User: The target is an SMI1/KNR4 family protein from Alcanivorax, possibly a single domain of it: MDDLIDLLRERHQGALVALELPDEDRLVEIEEQLLISLPGEYKEFLLTTGDIICGSLEPATVTDDYAHNFLPELAAQAWSQGMPRSLIPVCQAEEGVYAIGQDGQIVFWVPGEGVNEDEDWSSIWQWAREVWLES

The starting binder is a nanobody: EVQLVESGGGLVQAGGSLRLSCAASGRTSIIYRMGWFRQAPGKERTFVARISTRKGKTYYADSVKGRFTISRDNAKNTVYLQMNSLKPEDTAIYYCAAATPGRSLGRYDYWGQGTQVTVSS

Backbone model:
């Protein structure tokens, strides 16, 4: 995990407008908008990597209400398309959504198809190393 | 990129067996699923079998279940299709395919050139 954050920061693509990290109060506000608690590892992920831009994937943000990847908006969209309410988006992709379950497992959900049974990650950190860092 | 190279095709009489191989090279760490498809003359390409590269879960088309077995060797980034009890209707070009993470189950990003399997009566 510490090695992974260092790798993500080394590959960080500096932006003209810097992203900011959320604080814990912001995460409480987000949970109130979602009406579901964020899993503890997802909170830690947001608190430590939420300002990183890496690769082609853009994980959900909680600090910019107008971003295309703003977490409450991604969740509303995914849930309206039939994603189970127990799954919370982590990252939108071309054909579906990487999402975290209440046990911390990451799955890939596809509208009209459901959870892709061939892919899962035991943690958001495994997903970040194997998918986000390599994107 | 990822490159896929099939081998093991050929002529075989009905009731016989063949083993196809598909070797993956390049950025193989991003491959999460590999599969076999086949295309008979004048028909659309159809699913035969797939295997998840991380969990080893396998799935088969009904027409080949019990006769074909997909397996993999992760150390060599190679998948195999063992085809037993071959029938003339198994005659087709067989394609290997690979998918990266975040695809629908029918989406494959990389394809081999195919290997011909011909089953004579």
């Amino acid at each position: 995990m510490d090695d992974l954050i260092d790798l993500l920061r080394e590959r960080h693509q500096g932006a003209l407008v810097a992203l900011e990290l959320p604080d814990e109060d912001r995460l409480v506000e987000i949970e109130e908008q979602l009406l579901i608690s964020l899993p503890g590892e997802y909170k830690e992920f947001l608190l430590t990597t939420g300002d990183i831009i890496c690769g082609s994937l853009e994980p959900a943000t909680v600090t910019d209400d107008y971003a295309h990847n703003f977490l409450p908006e991604l969740a509303a969209q995914a849930w309206s398309q039939g994603m189970p309410r127990s799954l919370i988006p982590v990252c939108q992709a071309e054909e579906g959504v990487y999402a975290i379950g209440q046990d911390g497992q990451i799955v890939f959900w596809v509208p009209g198809e459901g959870v892709n049974e061939d892919e899962d990650w035991s943690s958001i950190w495994q997903w970040a190393r194997e998918v986000w860092l390599e994107s | 990129e990822v490159q896929l190279v099939e081998s093991g095709g050929g002529l075989v009489q009905a009731g016989g067996s063949l083993r196809l191989s598909c070797a993956a090279s390049g950025r193989t760490s991003i491959i999460y699923r590999m599969g076999w498809f086949r295309q008979a003359p004048g028909k659309e390409r159809t699913f035969v079998a797939r295997i998840s590269t991380r969990k080893g879960k396998t799935y088969y088309a009904d027409s080949v279940k019990g006769r074909f077995t997909i397996s993999r060797d992760n150390a060599k980034n190679t998948v195999y299709l063992q085809m037993n009890s071959l029938k003339p209707e198994d005659t087709a070009i067989y394609y290997c395919a690979a998918a990266t993470p975040g695809r629908s189950l029918g989406r494959y990003d990389y394809w081999g050139q195919g290997t011909q399997v011909t089953v004579s009566s």

Where do they meet?

Model: The site is acidic. It includes target loop residues E94, E95 and N116 through W121, strand residues such as Y98 and E113, and helical E130, V131 and E134. All three CDRs of the nanobody, numbered sequentially along its chain, reach it. Every structure and effect discussed here is computed, not measured by experiment.

User: Would the P101N variant, changed in CDR3, bind weaker than the starting design, or stronger?

Model: Much weaker, the prediction says. Binder P101 rests against target V131, whereas the asparagine variant has no reliable docked position. Proline offers a nonpolar ring and a constrained backbone, and a flexible amide probably replaces neither. The starting design remains the current lead.

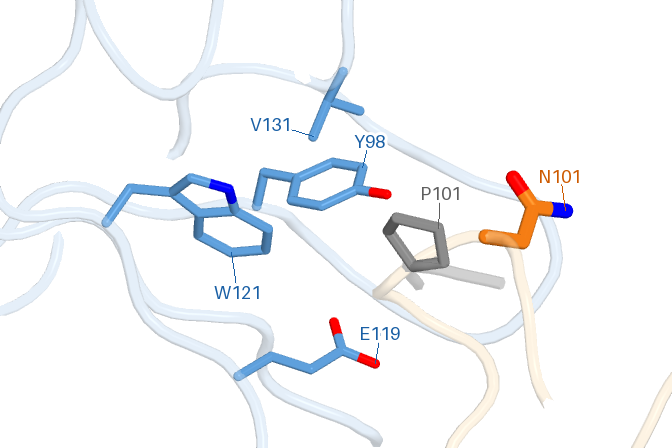
P101N overlaid on the earlier pose near target Y98, E119, W121 and V131, with the old side chain gray, the new one orange and target residues blue. In every panel, a dashed line is a polar contact in that particular model; some don't hold up in repeat predictions, and the text doesn't count them.

User: Does K57N, in CDR2, leave the target bound more firmly?

Model: Yes, more firmly in the model, so this candidate becomes the current lead. The lysine only grazes target E117, while asparagine hydrogen-bonds to target D118. Binder K55 also settles against D118 and binder S104 adds a hydrogen bond to target E95, though binder R50 loses its salt bridge to D118. A short, well-placed donor seems more useful here than a loosely held charge.

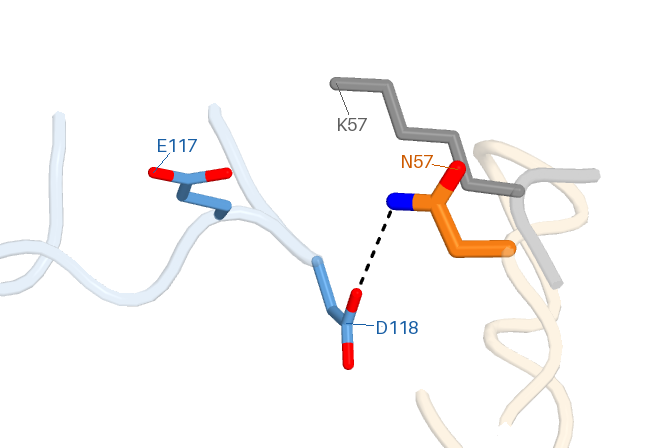
K57N beside target E117 and D118.

User: If I introduce Y32R in CDR1, does binding go down?

Model: Yes, it is predicted to drop, so tyrosine stays. It packs against target E119 and W121 and hydrogen-bonds to W121 and E130. Arginine keeps the E119 contact and forms a salt bridge with E130, but abandons W121, and binder K55 slips off target D118. The new charge pair apparently cannot make up for the aromatic ring.

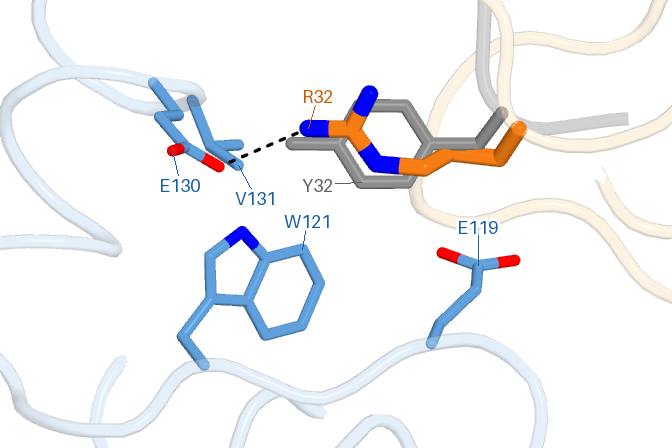
Y32R among target E119, W121, E130 and V131.

User: What is the expected effect of Y59N, in CDR2?

Model: Essentially no effect on binding is expected, and the current lead is unchanged. The tyrosine only brushes target D118, and asparagine makes no lasting contact, so there seems little to lose in this design.

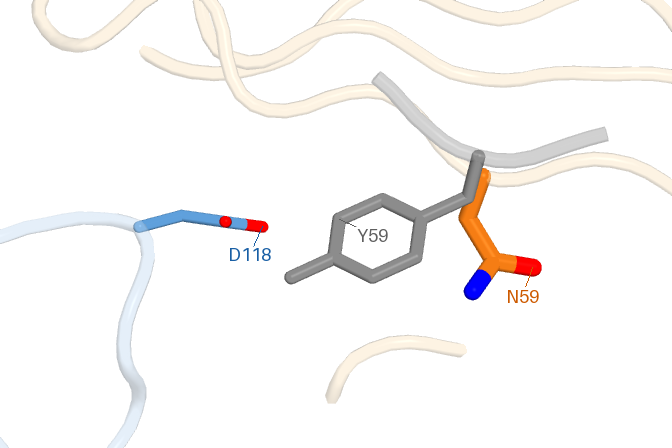
Y59N near target D118.

User: What happens to affinity when I30L is introduced into CDR1?

Model: Predicted affinity holds steady, so I30L is not kept. Isoleucine has no stable partner, while leucine reaches target E134, and the salt bridge from binder R50 to target D118 returns. Those added contacts bring no evident benefit.

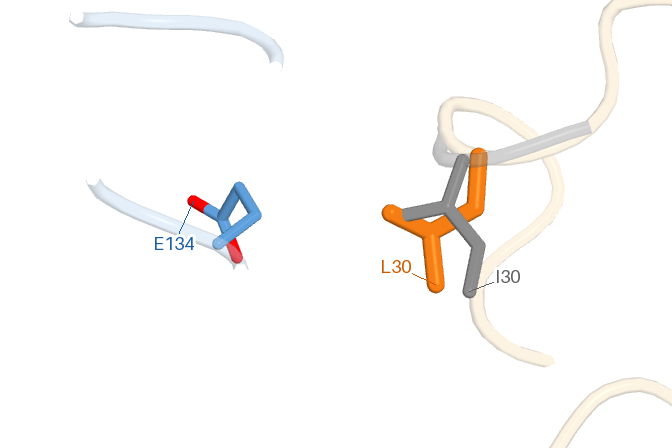
I30L next to target E134.

User: Is Y32Q/Y59I, spanning CDR1 and CDR2, harmful or helpful?

Model: Harmful, according to the prediction, and the pair is dropped. Glutamine still lies against target E119 but loses the tyrosine's hold on W121 and E130, and isoleucine gives up a faint contact with target D118. Elsewhere, binder R50 and L105 gain contacts with D118, and L105 with target N116, while binder K55 leaves D118. The earlier single substitutions make position 32 the likelier cause, though this candidate cannot separate the two.

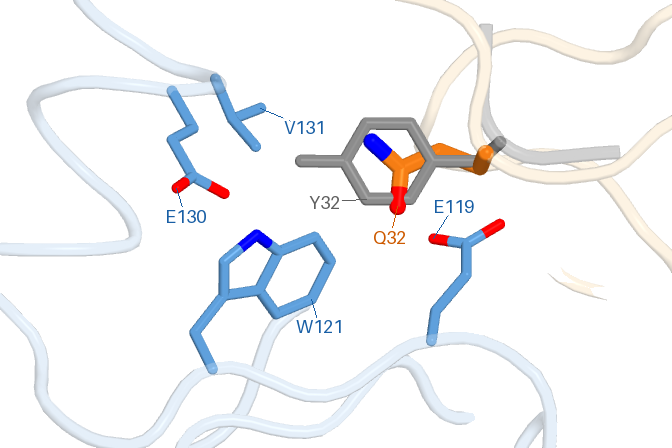
Y32Q, from Y32Q/Y59I, with target E119, W121, E130 and V131.

User: Would the R107N variant, changed in CDR3, bind weaker than the current lead, or stronger?

Model: Probably neither; the predictions are roughly equal, and arginine stays. It forms salt bridges with target E94 and E95 and packs against E95. Asparagine loses both bridges but still lies against E95 and hydrogen-bonds to it, suggesting that a neutral polar contact can suffice.

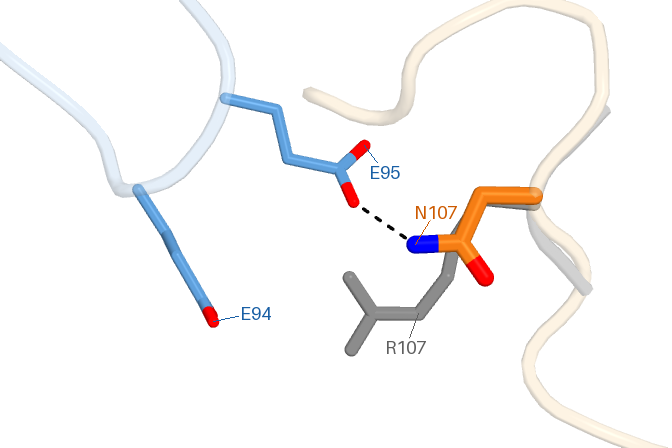
R107N beside target E94 and E95.

User: With K57N in place, does P101N leave the target bound more firmly?

Model: No, far less firmly by prediction, and proline is retained. In the current lead it nestles against both target W121 and V131, and asparagine again yields no trustworthy pose. That fits a need for a rigid, nonpolar residue at this hydrophobic spot.

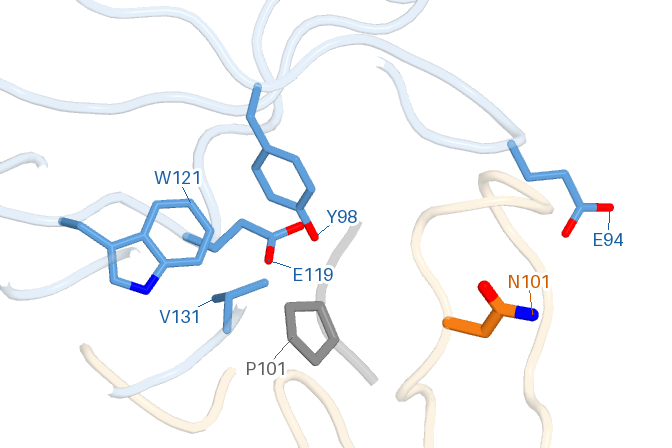
P101N overlaid on the earlier pose, with target E94, Y98, E119, W121 and V131.

User: If I introduce S52E/R107G, in CDR2 and CDR3, does binding go down?

Model: Yes, predicted binding drops sharply, and neither substitution is kept. Binder S52 sits against target D118 and binder R107 engages target E94 and E95, but the variant has no dependable pose. Glutamate would put a negative charge beside D118, and glycine would leave no side chain to meet E95. Either could be responsible.

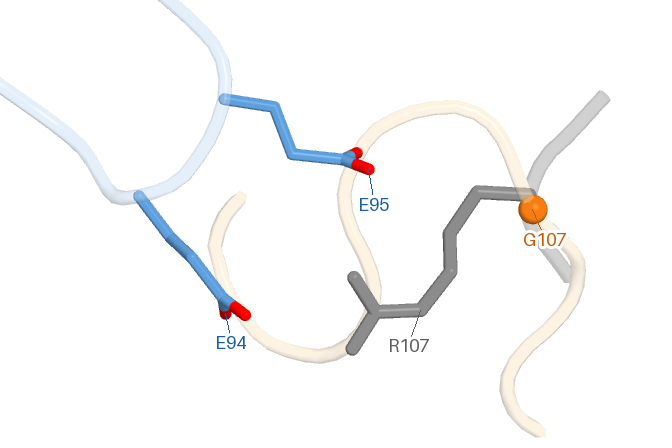
R107G, from S52E/R107G, overlaid on the earlier pose near target E94 and E95.

User: What is the expected effect of R54Y, in CDR2?

Model: Binding is expected to stay about the same, so the current lead stands. Arginine's salt bridge to target E130 disappears, and tyrosine finds no steady partner. Binder R50 regains its bridge to target D118, while binder K55 loses a hydrogen bond to the target E117 backbone. The E130 bridge looks dispensable, or else these shifts offset its loss.

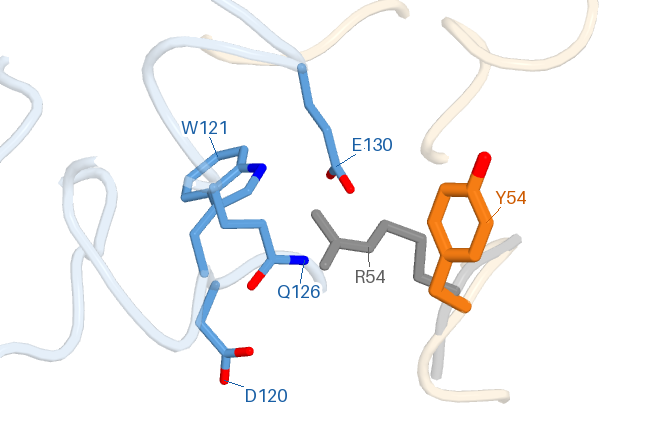
R54Y near target D120, W121, Q126 and E130.

User: What happens to affinity with S52N/G102K, in CDR2 and CDR3?

Model: Predicted affinity falls steeply, and the pair is discarded. Binder S52 contacts target D118, and the backbone of binder G102 hydrogen-bonds to target Y98 and E119. The variant cannot be placed with confidence. Such a close backbone approach may leave no room for lysine, however suitable its charge, but asparagine could also crowd D118.

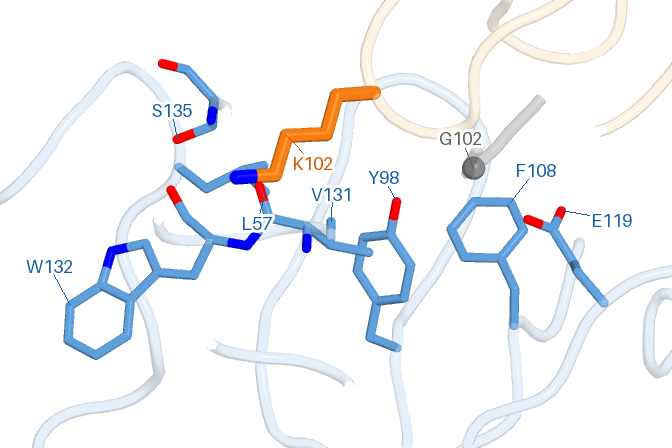
G102K, from S52N/G102K, overlaid on the earlier pose near target Y98, F108, E119 and V131.

User: Is S104A/L105Y, both in CDR3, harmful or helpful?

Model: Helpful, according to the prediction, and this candidate becomes the current lead. Alanine keeps the backbone hydrogen bond to target E95 and trades serine's side-chain bond for packing against it. Tyrosine preserves leucine's backbone bond and packing with target E113, and adds packing against N116 and a hydrogen bond to the E117 backbone. Binder Y32 loses its bond to target E130. A broad ring with a polar tip plausibly suits this loop, but the credit belongs to the pair.

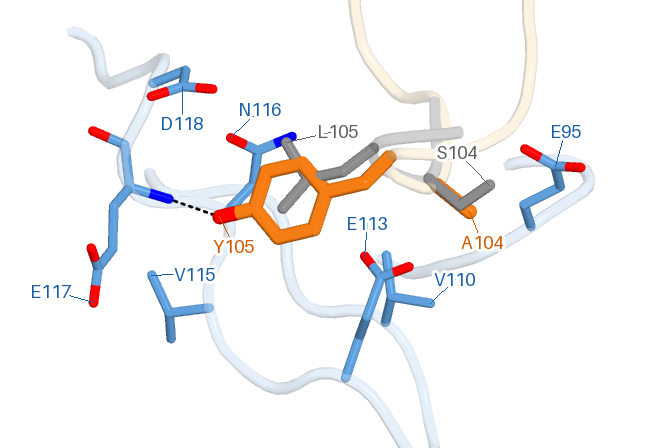
S104A/L105Y with target E95, E113, N116 and E117.

User: Would the R33K/G102D variant, changed in CDR1 and CDR3, bind weaker than the current lead, or stronger?

Model: Much weaker, the model suggests, so it is set aside. Binder R33 only skims target N116 in the current lead, while G102 still bonds through its backbone to target Y98 and E119. No convincing pose emerges for the variant. Aspartate would bring bulk and negative charge close to E119, a plausible cause, although R33K may contribute.

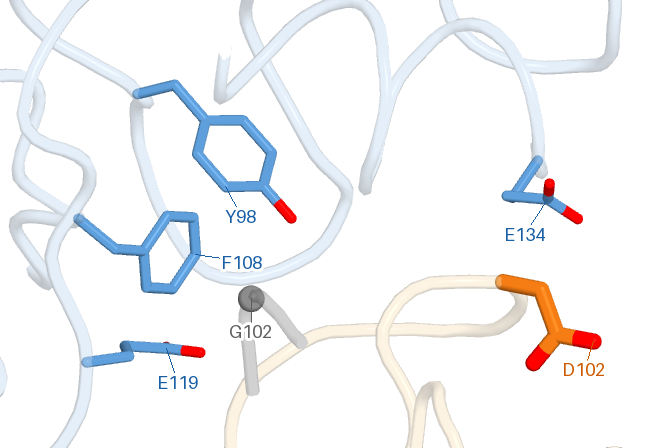
G102D, from R33K/G102D, overlaid on the earlier pose near target Y98, F108, E119 and E134.

User: Does R33T/G102F, at those same positions, leave the target bound more firmly?

Model: No, much less firmly in the prediction, and it is not carried forward. Threonine replaces an arginine that hardly meets target N116, phenylalanine replaces the glycine bonded to target Y98 and E119, and the pose is again uncertain. Positive, negative and aromatic side chains at binder position 102 all accompany large losses, which hints at a lack of space, though each comes with a second substitution.

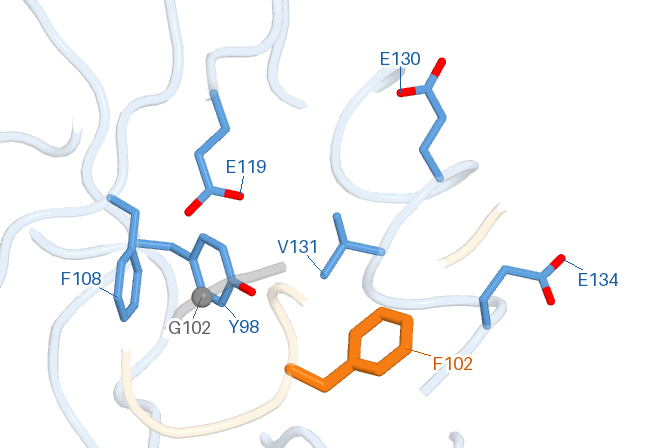
G102F, from R33T/G102F, overlaid on the earlier pose near target Y98, F108, E119 and V131.

User: If I introduce R107T in CDR3, does binding go down?

Model: Yes, the predicted drop is large, so arginine remains. Threonine loses the salt bridges to target E94 and E95 and scarcely reaches E95. Since neutral asparagine is tolerated on an earlier lead, charge alone is an unlikely explanation. The short, branched threonine may simply be unable to hold E95.

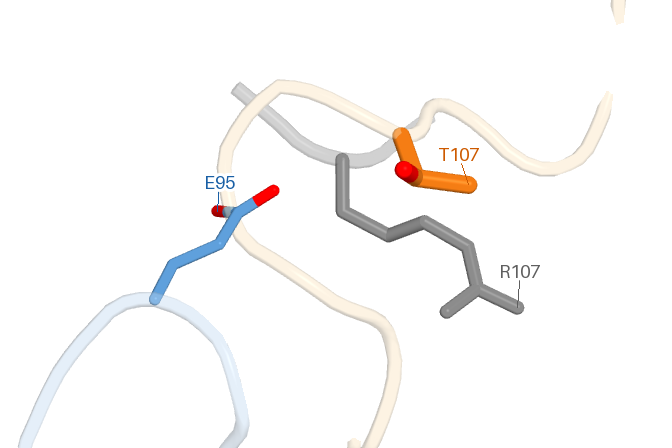
R107T near target E95, with the previous binder overlaid on the new pose.

User: What is the expected effect of S52A, in CDR2?

Model: It is expected to enhance binding, and this candidate becomes the current lead. Alanine packs against target D118 just as serine does, so the local contact does not explain the gain. Elsewhere, binder Y32 recovers its hydrogen bond to target E130, binder R50 bridges to D118 again, and binder K55 packs against target E119, while binder A104 eases off target E95. Removing the hydroxyl may let the neighbors settle better.

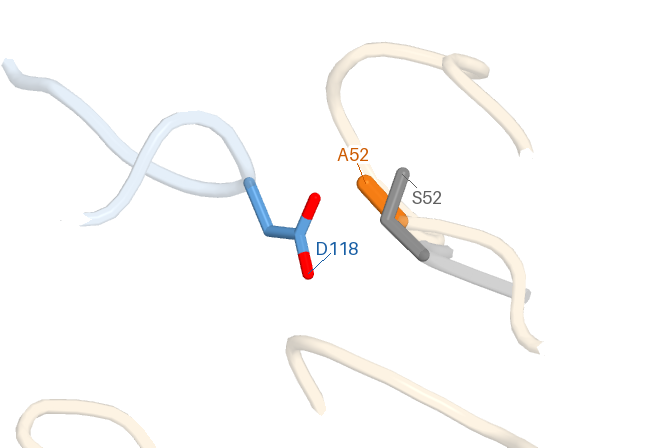
S52A against target D118.

User: What happens to affinity when K55D is introduced into CDR2?

Model: Computed affinity falls heavily, and lysine is kept. It lies along target D118, E119 and D120, forms a salt bridge with D120 and hydrogen-bonds to the E117 backbone. With aspartate, no credible pose is found. A short, negative side chain probably both loses that reach and repels this run of acids.

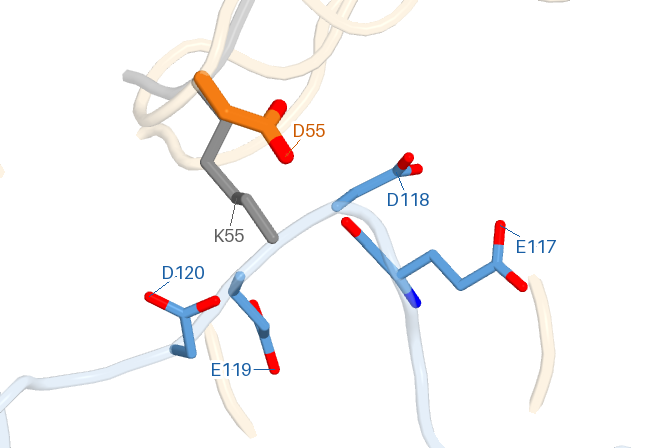
K55D overlaid on the earlier pose beside target E117, D118, E119 and D120.

User: Is Y59H/R107D, spanning CDR2 and CDR3, harmful or helpful?

Model: Very harmful, by prediction, so the current lead stays. Binder Y59 hydrogen-bonds to target E117 in this lead, and R107 holds target E94 and E95. Neither replacement keeps a stable contact, and the binder shifts position. Repulsion between aspartate and the two glutamates is plausible, but the lost tyrosine bond may matter too.

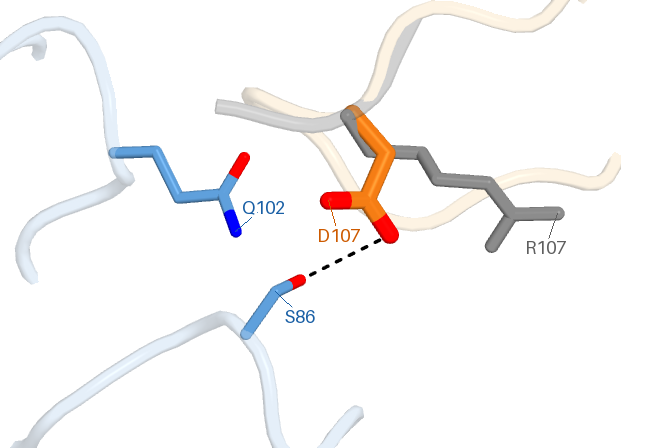
R107D, from Y59H/R107D, with target S86 and Q102 and the previous binder overlaid on the new pose.

User: Which design is best overall?

Model: The one carrying S52A/K57N/S104A/L105Y, which has a confidently modelled interface and is predicted to bind far better than the start: EVQLVESGGGLVQAGGSLRLSCAASGRTSIIYRMGWFRQAPGKERTFVARIATRKGNTYYADSVKGRFTISRDNAKNTVYLQMNSLKPEDTAIYYCAAATPGRAYGRYDYWGQGTQVTVSS

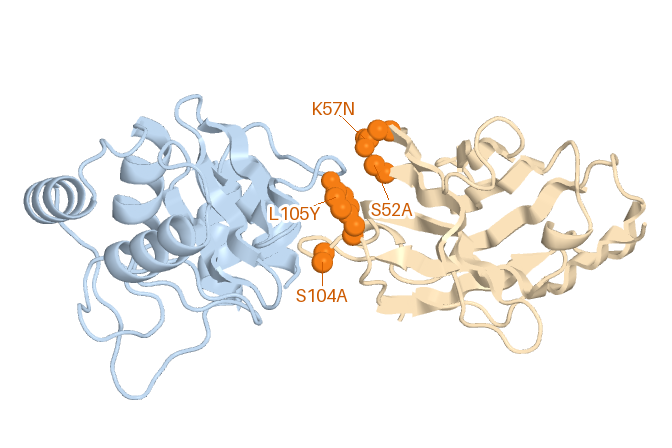
The final complex, with the target pale blue, the binder pale orange and the side chains that differ from the start as orange spheres.

User: What does this target want from a binder?

Model: The predictions favor well-placed donors and positive charges along the target's acidic loop, E117 to D120. That means lysine at binder position 55 and asparagine at 57, with a small alanine at 52 and support from R33 and R50. Around target W121 and V131, they favor the rings of binder Y32 and P101.

In CDR3, they favor glycine at 102, close against target Y98 and E119, and the A104/Y105 pair, reaching target E95, E113, N116 and E117. Binder position 107 appears to need a side chain that holds E95, as arginine and asparagine do. Positions 30, 54 and 59 each tolerate a substitution on an earlier lead, without gain.

They argue against replacing Y32 or P101, against aspartate at 55 and against threonine at 107. On the less certain evidence of paired substitutions, they also discourage any added bulk at 102, larger residues at 52, and glycine or aspartate at 107. Positive charge alone does not seem enough, even on this acidic surface; the side chain also has to fit.